# Substitutions in an antibody against a DUF4258 domain-containing protein

The surface this antibody covers on its target, a DUF4258 domain-containing protein from Actinomycetota, has two parts: a short, charged helix, and neighboring strands and loops that expose hydrophobic side chains beside an arginine. Every structure and binding outcome here is a computed prediction, and none comes from an assay.

Target sequence: MVFVLERIHARHPELRAEDVAHAWEHAIVSAARSDARPFEYLAVGYDARGRLIEMVGRANENGDWVIWHAFTPPTPKARRELGLE

Starting antibody Fv: VH: EVQLQESGPSLVKPSQTLSLTCSVTGDSITDDDWSWIRKFPGNKLEYMGYITLRGYTLYHPSLKSRISITRDTSKNQYYLQLNSVTTEDTATYYCASYDGDVWGAGTTVTVSS VL: DIVLTQSPATLSVTPGDSVSLSCRASQSIIGVLHWYQQKSHESPRLLIKYANSRLSGIPSRFSGSGSGTDFTLSINSVETEDFGMYFCQQDVTTPYTFGGGTKLEIK

Here is the predicted structure of the unmutated complex.
């Protein structure tokens, strides 16, 4: 399951949970982050409206995903980390 | 280093408005989200609400009719207002970063006639 | 509202003992569970985010585990500075809630 935290919409009213979940499930690129934070991933994907969304999430012990960060369009830092520059 | 400090009255009469200030140093309040949390007598913690880096707020539903969290970016301060207080609002009030990694020292507010 | 039930309410131990503190959610909070320590006359101190992510500067004797509804904070070889209150907290949905706490005290 992919769970999108409500904080994302509170910070970015233009992003709804379904937009972020769609973008995560259809991510075009992702990378594991630092080894000090296991299971944490940075990803970029398109939502159903064609916006490119950067996201940060992790897998829980039971295999579900929690997404706590999303932003559109992706930041320069995220693009560098994913090799998209 | 980010530091937070609460200030405001220690005694408020029932039916009045409780007003607290959180002064933030070492970070701009527009770069993060900021919370108000209170601890009742008996060690019960309650998450009151927060203000986002863009100025949007979320509140505890039971407080929604009487709580207001605002900010002044020029002073790097954010505020709690709690209207129509009762003795049940007696608590230690904390300001904190949303992520919970930085807290103020707390300020004890007693609501009493 | 999501109720977080912490057990035991009080845990009496000798320094050097290893202990486990339980937090149980009334419904799934996935893994969005954070652990705080609060000593007398101090502000809460965040130890662990997202069930098992220890913050920088937190001693490695602290670890967290769990997902769904059942979560555990473990302290391997308790030290004298570890005595105090421990709270779990969820921020998956409003109202965000804390557990009632576990008091870790010297035997």

Antibody residues carry HC for heavy chain or LC for light chain, and unprefixed residues are the target's. Numbering is sequential along each chain. At the start, the HC meets R7, A10 and R11 on the helix and the loop from H12 to E14. The LC covers F3, L5, V66 and W68 and hydrogen-bonds to E6 and R58. Each trial alters the best design so far, called the reference.

Trial 1. The substitutions are HC L53Y + LC D91T + LC V92Y + LC T93K. HC L53 in CDR-H2 rests on R11. In CDR-L3, LC D91 has no steady contact, LC V92 grazes L5 and E6, and LC T93 grazes E6. The predicted verdict is a gain, and this design becomes the reference. HC Y53 keeps R11 and adds packing and a hydrogen bond with H12, while LC Y92 lies against F3 and L5. LC T91 and LC K93 only brush the target. The tyrosines probably cover surface that smaller side chains miss, though no substitution is tested alone.

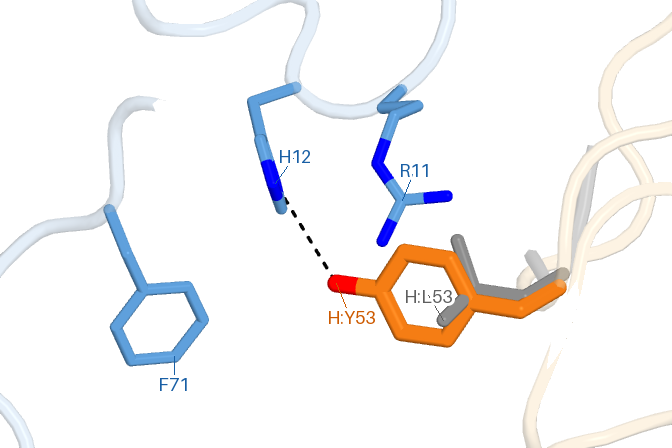
HC L53Y beside R11, H12 and F71, with the old side chain gray, the new one orange and target residues blue. These views use one predicted model apiece and draw its polar contacts as dashes; the description keeps to bonds found in a majority of the models.

Trial 2. HC D33P + HC R54V changes two charged residues. HC D33 in CDR-H1 forms salt bridges with R7 and R11, and HC R54 in CDR-H2 forms one with E14. For this pair, binding is expected to fall sharply, and the reference stays. The variant cannot be placed on the target with confidence. Lost charge pairing is a likely cause, and proline may also distort its loop.

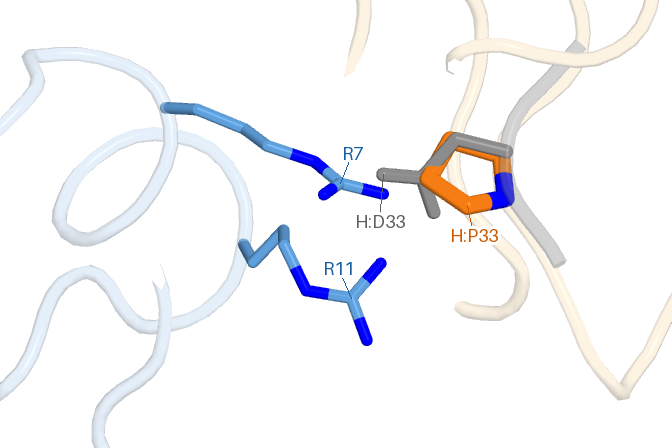
HC D33P near R7 and R11, with the variant laid onto the earlier design's pose.

Trial 3. Next is LC G31S + LC Y50F. LC G31 in CDR-L1 brushes N60, while LC Y50 in CDR-L2 packs against W68 and makes a backbone hydrogen bond to R58. With both included, the antibody is predicted to underperform the reference by far. LC F50 keeps those contacts and LC S31 grazes R58, but the pose shifts, parting HC D33 from R7 and LC I30 from V66. Crowding where glycine had no side chain is one possible cause, and the missing hydroxyl is another.

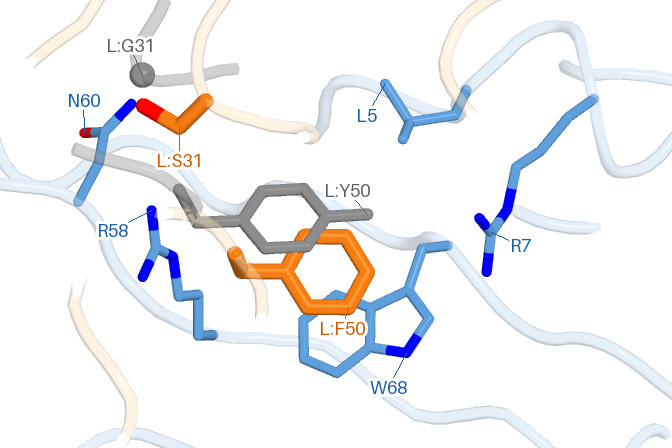
LC G31S + LC Y50F with L5, R7, R58, N60 and W68.

Trial 4. In HC D32Q + LC S53V, the old CDR-H1 aspartate lightly touches R7 and the old CDR-L2 serine hydrogen-bonds to R58. When the pair is modeled, the complex is destabilized. HC Q32 has no steady contact, LC V53 only skims E40 and R58, and LC S67 leaves N62. The cost may lie in removing negative charge near R7, or in putting a nonpolar group among charged ones.

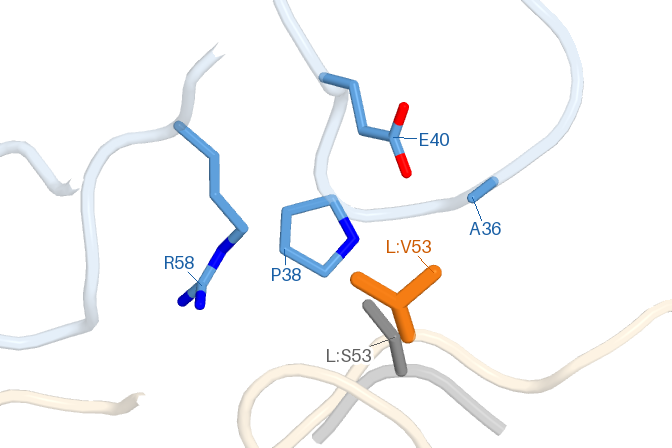
LC S53V with A36, P38, E40 and R58.

Trial 5. HC R54K + LC N52M replaces the arginine paired with E14 and a CDR-L2 asparagine that touches P38 and hydrogen-bonds to R58. In the prediction, this seems to hurt binding. LC M52 fits against P38, R58 and E61 without the hydrogen bond, and HC K54 loses E14, merely brushing R11 and H12. The extra packing apparently does not repay the lost polar bonds.

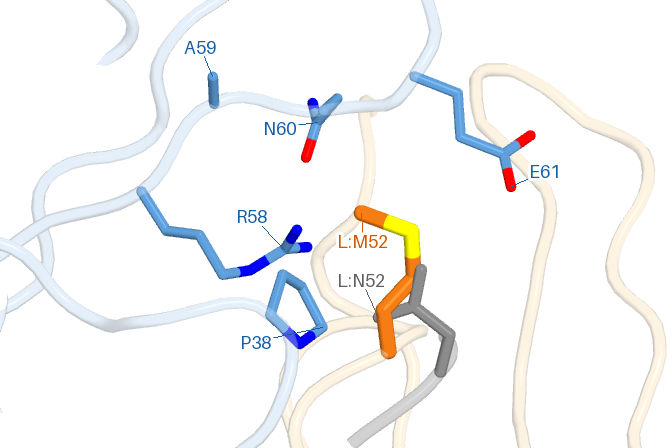
LC N52M with P38, R58, N60 and E61.

Trial 6. HC L58T + LC S53N alters a CDR-H2 leucine that grazes A10 and the serine bonded to R58. In this variant, the predicted interaction is greatly weakened. No reliable pose emerges, so contacts cannot explain the loss or assign it to either substitution.

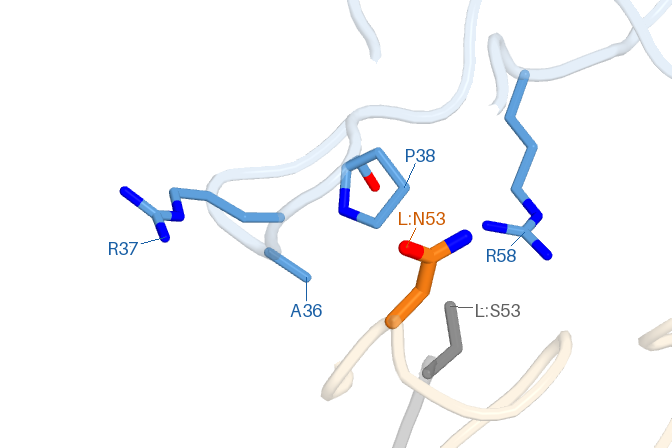
LC S53N with A36, R37, P38 and R58.

Trial 7. The set is HC R54K + HC L58W + HC D99E + LC Y92R. HC R54 pairs with E14, HC L58 grazes A10, HC D99 in CDR-H3 pairs with R7, and LC Y92 covers F3 and L5. The computed verdict is a loss. HC K54 and HC E99 keep their salt bridges, but HC W58 finds no steady partner and LC R92 only brushes E6. The pose shifts and HC D33 loses R7. Arginine plausibly suits the hydrophobic patch poorly, though the other substitutions may contribute.

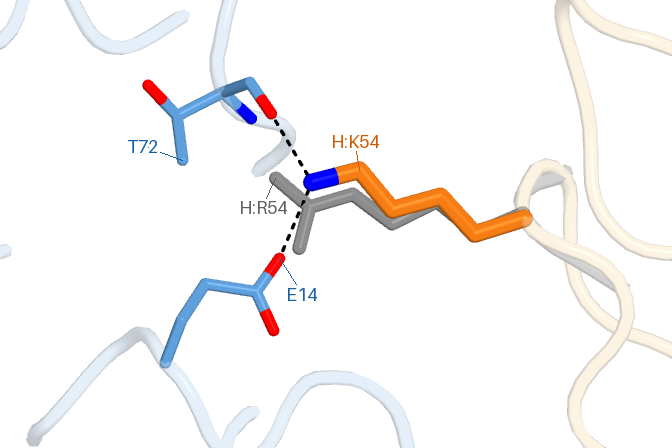
HC R54K near E14 and T72, with the old binder laid onto the new pose.

Trial 8. HC Y53D + HC Y98I replaces two tyrosines: HC Y53, which contacts R11 and H12, and HC Y98 in CDR-H3, which lies against R7. For these substitutions, binding is expected to fall. HC D53 gains a salt bridge with R11 but gives up H12, and HC T52 also slips off R11. HC I98 still packs against R7. An added charge pair seems not to make up for the lost aromatic surface.

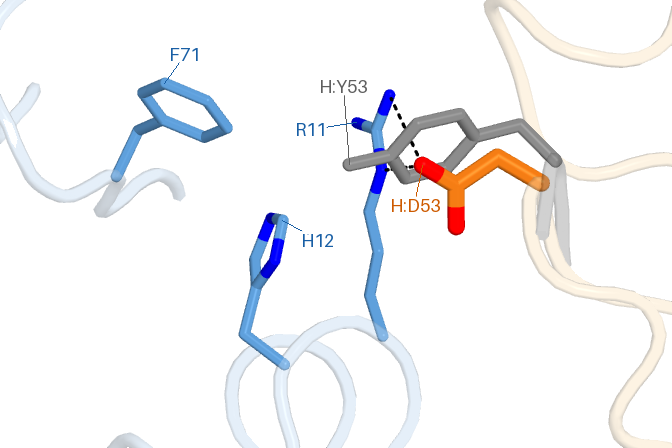
HC Y53D with R11, H12 and F71.

Trial 9. HC Y56N + HC L58V lies within CDR-H2, where the tyrosine rests on P13 and the leucine grazes A10. With both included, the antibody is predicted to outbind the reference, and it takes over that role. HC N56 hydrogen-bonds to the backbone of A10, which HC V58 still only grazes. Elsewhere, HC T52 packs against A10 and HC D32 gains a salt bridge with R7. The smaller side chains may let the HC settle more closely around the helix.

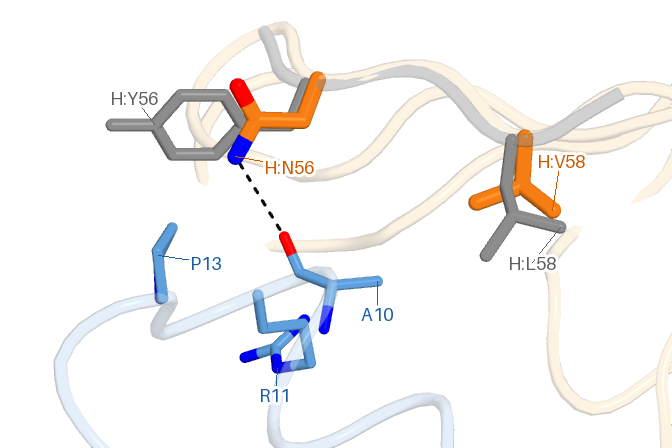
HC Y56N + HC L58V with A10, R11 and P13.

Trial 10. HC Y98D + LC Y96F changes two neighbors of R7: the HC tyrosine packs against it, and the CDR-L3 tyrosine touches it lightly. When these are modeled, the complex is strongly destabilized. HC D98 pairs with R7 and R11 and LC F96 packs against R7, but the pose shifts and both HC D32 and HC D33 lose their bridges to R7. The new acid may compete for arginines that already have partners.

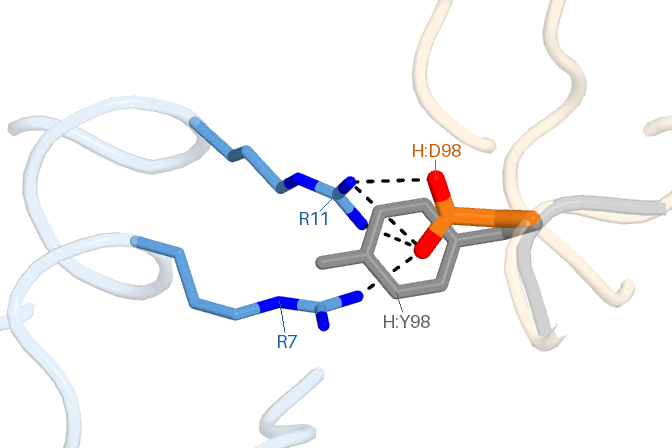
HC Y98D near R7 and R11, with the old binder laid onto the new pose.

Trial 11. HC Y50Q + HC Y98K replaces a CDR-H2 tyrosine that skims R7 and A10, along with the tyrosine lying on R7. By the prediction, this seems to hurt binding badly. In a shifted pose, HC Q50 hydrogen-bonds to R11, and HC K98 bonds to H69 while bringing its positive charge close to R11. HC D32 and HC D33 again lose R7. Repulsion and lost aromatic packing are both plausible causes.

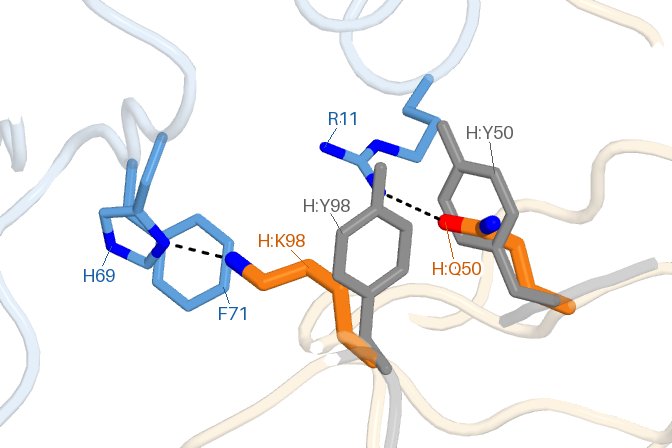
HC Y50Q + HC Y98K near R11, H69 and F71, with the old binder laid onto the new pose.

Trial 12. In HC T52A + LC Y96D, the old CDR-H2 threonine sits against A10 and R11, and the old tyrosine brushes R7. The variant's modeled interaction is much weaker. Neither new residue makes a steady contact, HC D32 loses its bridge to R7, and HC R54 loses its hydrogen bond to H12. Shrinking both side chains probably removes support around the helix.

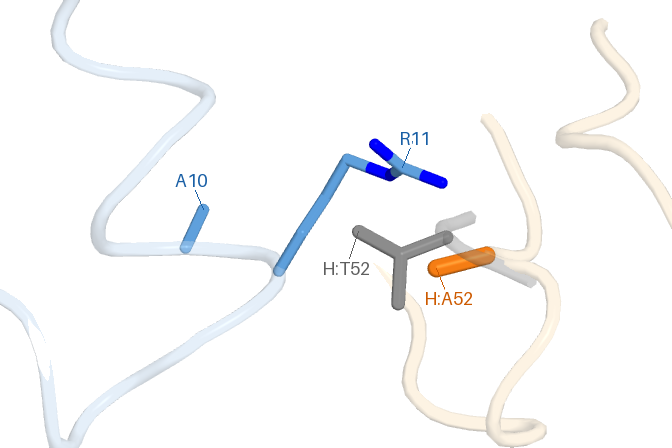
HC T52A with A10 and R11.

Trial 13. The pair is LC I30V + LC S53D. LC I30 in CDR-L1 covers F3 and V66, and in this reference LC S53 only grazes P38 and R58. The predicted verdict is a gain, and both substitutions are carried forward. LC V30 keeps F3 and V66, while LC D53 packs against F39. HC Y50 also settles onto A10, and LC Y92 onto F3. Better overall seating may outweigh the like charges of LC D53 and nearby E40, but the contacts explain this only partly.

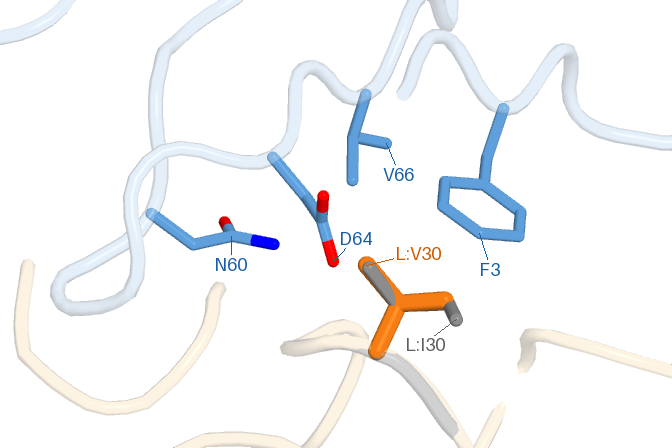
LC I30V with F3, N60, D64 and V66.

Trial 14. LC G31N + LC Y92N replaces the glycine near N60 and the tyrosine covering F3 and L5. For this pair, binding is expected to fall steeply. LC N31 only grazes L5, and LC N92 only grazes E6 and R7. The pose shifts, breaking the bridges from HC D32 and HC D33 to R7. A small polar residue probably cannot cover the hydrophobic patch, and the glycine site may lack room.

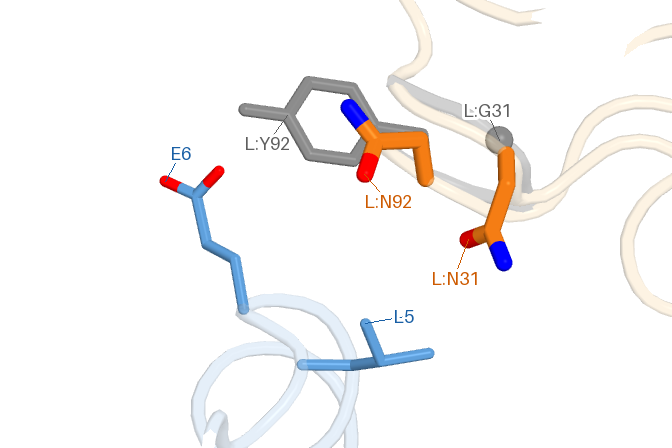
LC G31N + LC Y92N near L5 and E6, with the old binder laid onto the new pose.

Trial 15. The set is HC D32N + HC D33E + HC Y98H + LC Y92M. Both aspartates pair with R7, HC D33 also holds R11, HC Y98 lies on R7, and LC Y92 covers F3 and L5. With these included, the antibody is predicted to underperform the reference. HC E33 keeps the salt bridges and HC H98 adds a hydrogen bond to R7, but HC N32 loses contact and LC M92 holds only F3. Packing on A10 and H12 is also lost nearby. Several small losses probably add up.

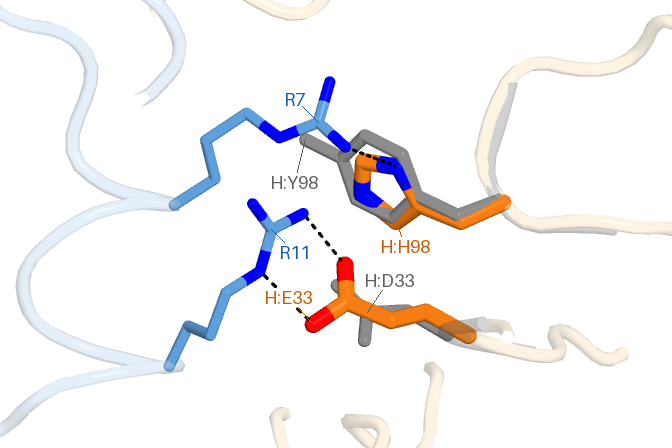
HC D33E + HC Y98H with R7 and R11.

Trial 16. In LC N52Y + LC K93Y, the old asparagine rests on F39 and hydrogen-bonds to R58, while the old lysine brushes E6. When the pair is modeled, the complex is greatly destabilized. LC Y93 still only brushes E6, and LC Y52 has no steady contact. LC D53 trades F39 for a salt bridge with R58, and LC Y50 stops packing against R58. Tyrosine may be too bulky at LC position 52, though that substitution is not isolated.

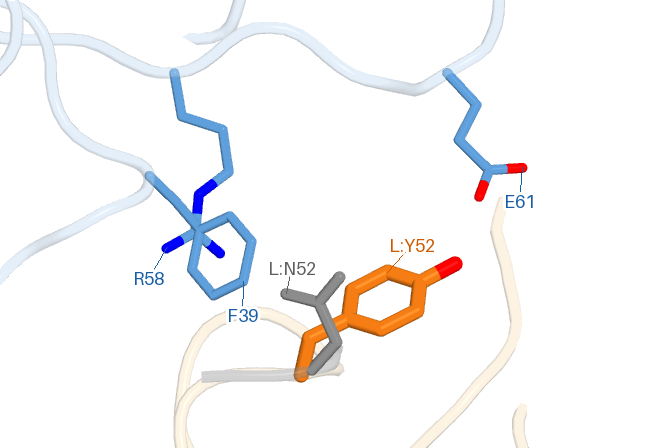
LC N52Y with F39, R58 and E61.

The best design is that of trial 13, predicted to bind far better than the start. It combines the substitutions of trials 1, 9 and 13: HC L53Y + HC Y56N + HC L58V + LC I30V + LC S53D + LC D91T + LC V92Y + LC T93K.

Final sequence: VH: EVQLQESGPSLVKPSQTLSLTCSVTGDSITDDDWSWIRKFPGNKLEYMGYITYRGNTVYHPSLKSRISITRDTSKNQYYLQLNSVTTEDTATYYCASYDGDVWGAGTTVTVSS VL: DIVLTQSPATLSVTPGDSVSLSCRASQSIVGVLHWYQQKSHESPRLLIKYANDRLSGIPSRFSGSGSGTDFTLSINSVETEDFGMYFCQQTYKTPYTFGGGTKLEIK

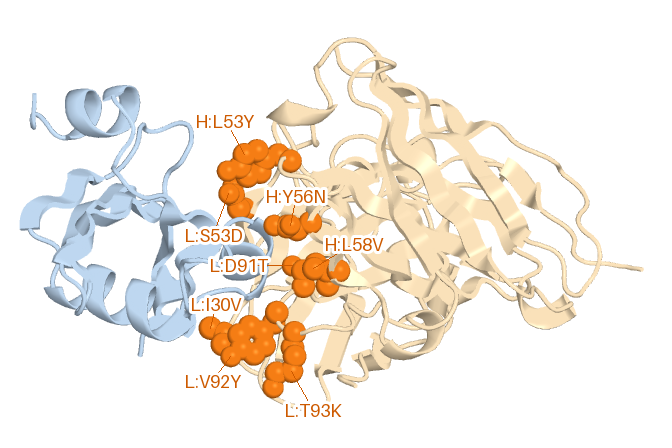
The whole final complex, with the target pale blue, the binder pale orange and side chains that differ from the start as orange spheres.

On the helix, the predictions favor aspartates at HC positions 32, 33 and 99 around R7, with HC D33 also holding R11. They favor tyrosines at HC positions 53 and 98 against these arginines, HC T52 and HC N56 close to A10, and HC R54 reaching E14.

Across the strands and loops, they favor hydrophobic cover for F3, L5 and V66 from LC V30, LC V32 and LC Y92. LC Y50 lies on W68 and joins the compact, polar LC N52 at R58, while LC T94 hydrogen-bonds to E6.

The predictions disfavor combinations that put charge at HC position 98, enlarge LC G31, or replace LC N52 or LC Y92. Because substitutions are always tried in groups, these preferences are inferences. New salt bridges are not enough when established contacts are lost, and every shifted pose that separates HC D33 from R7 is predicted to bind worse.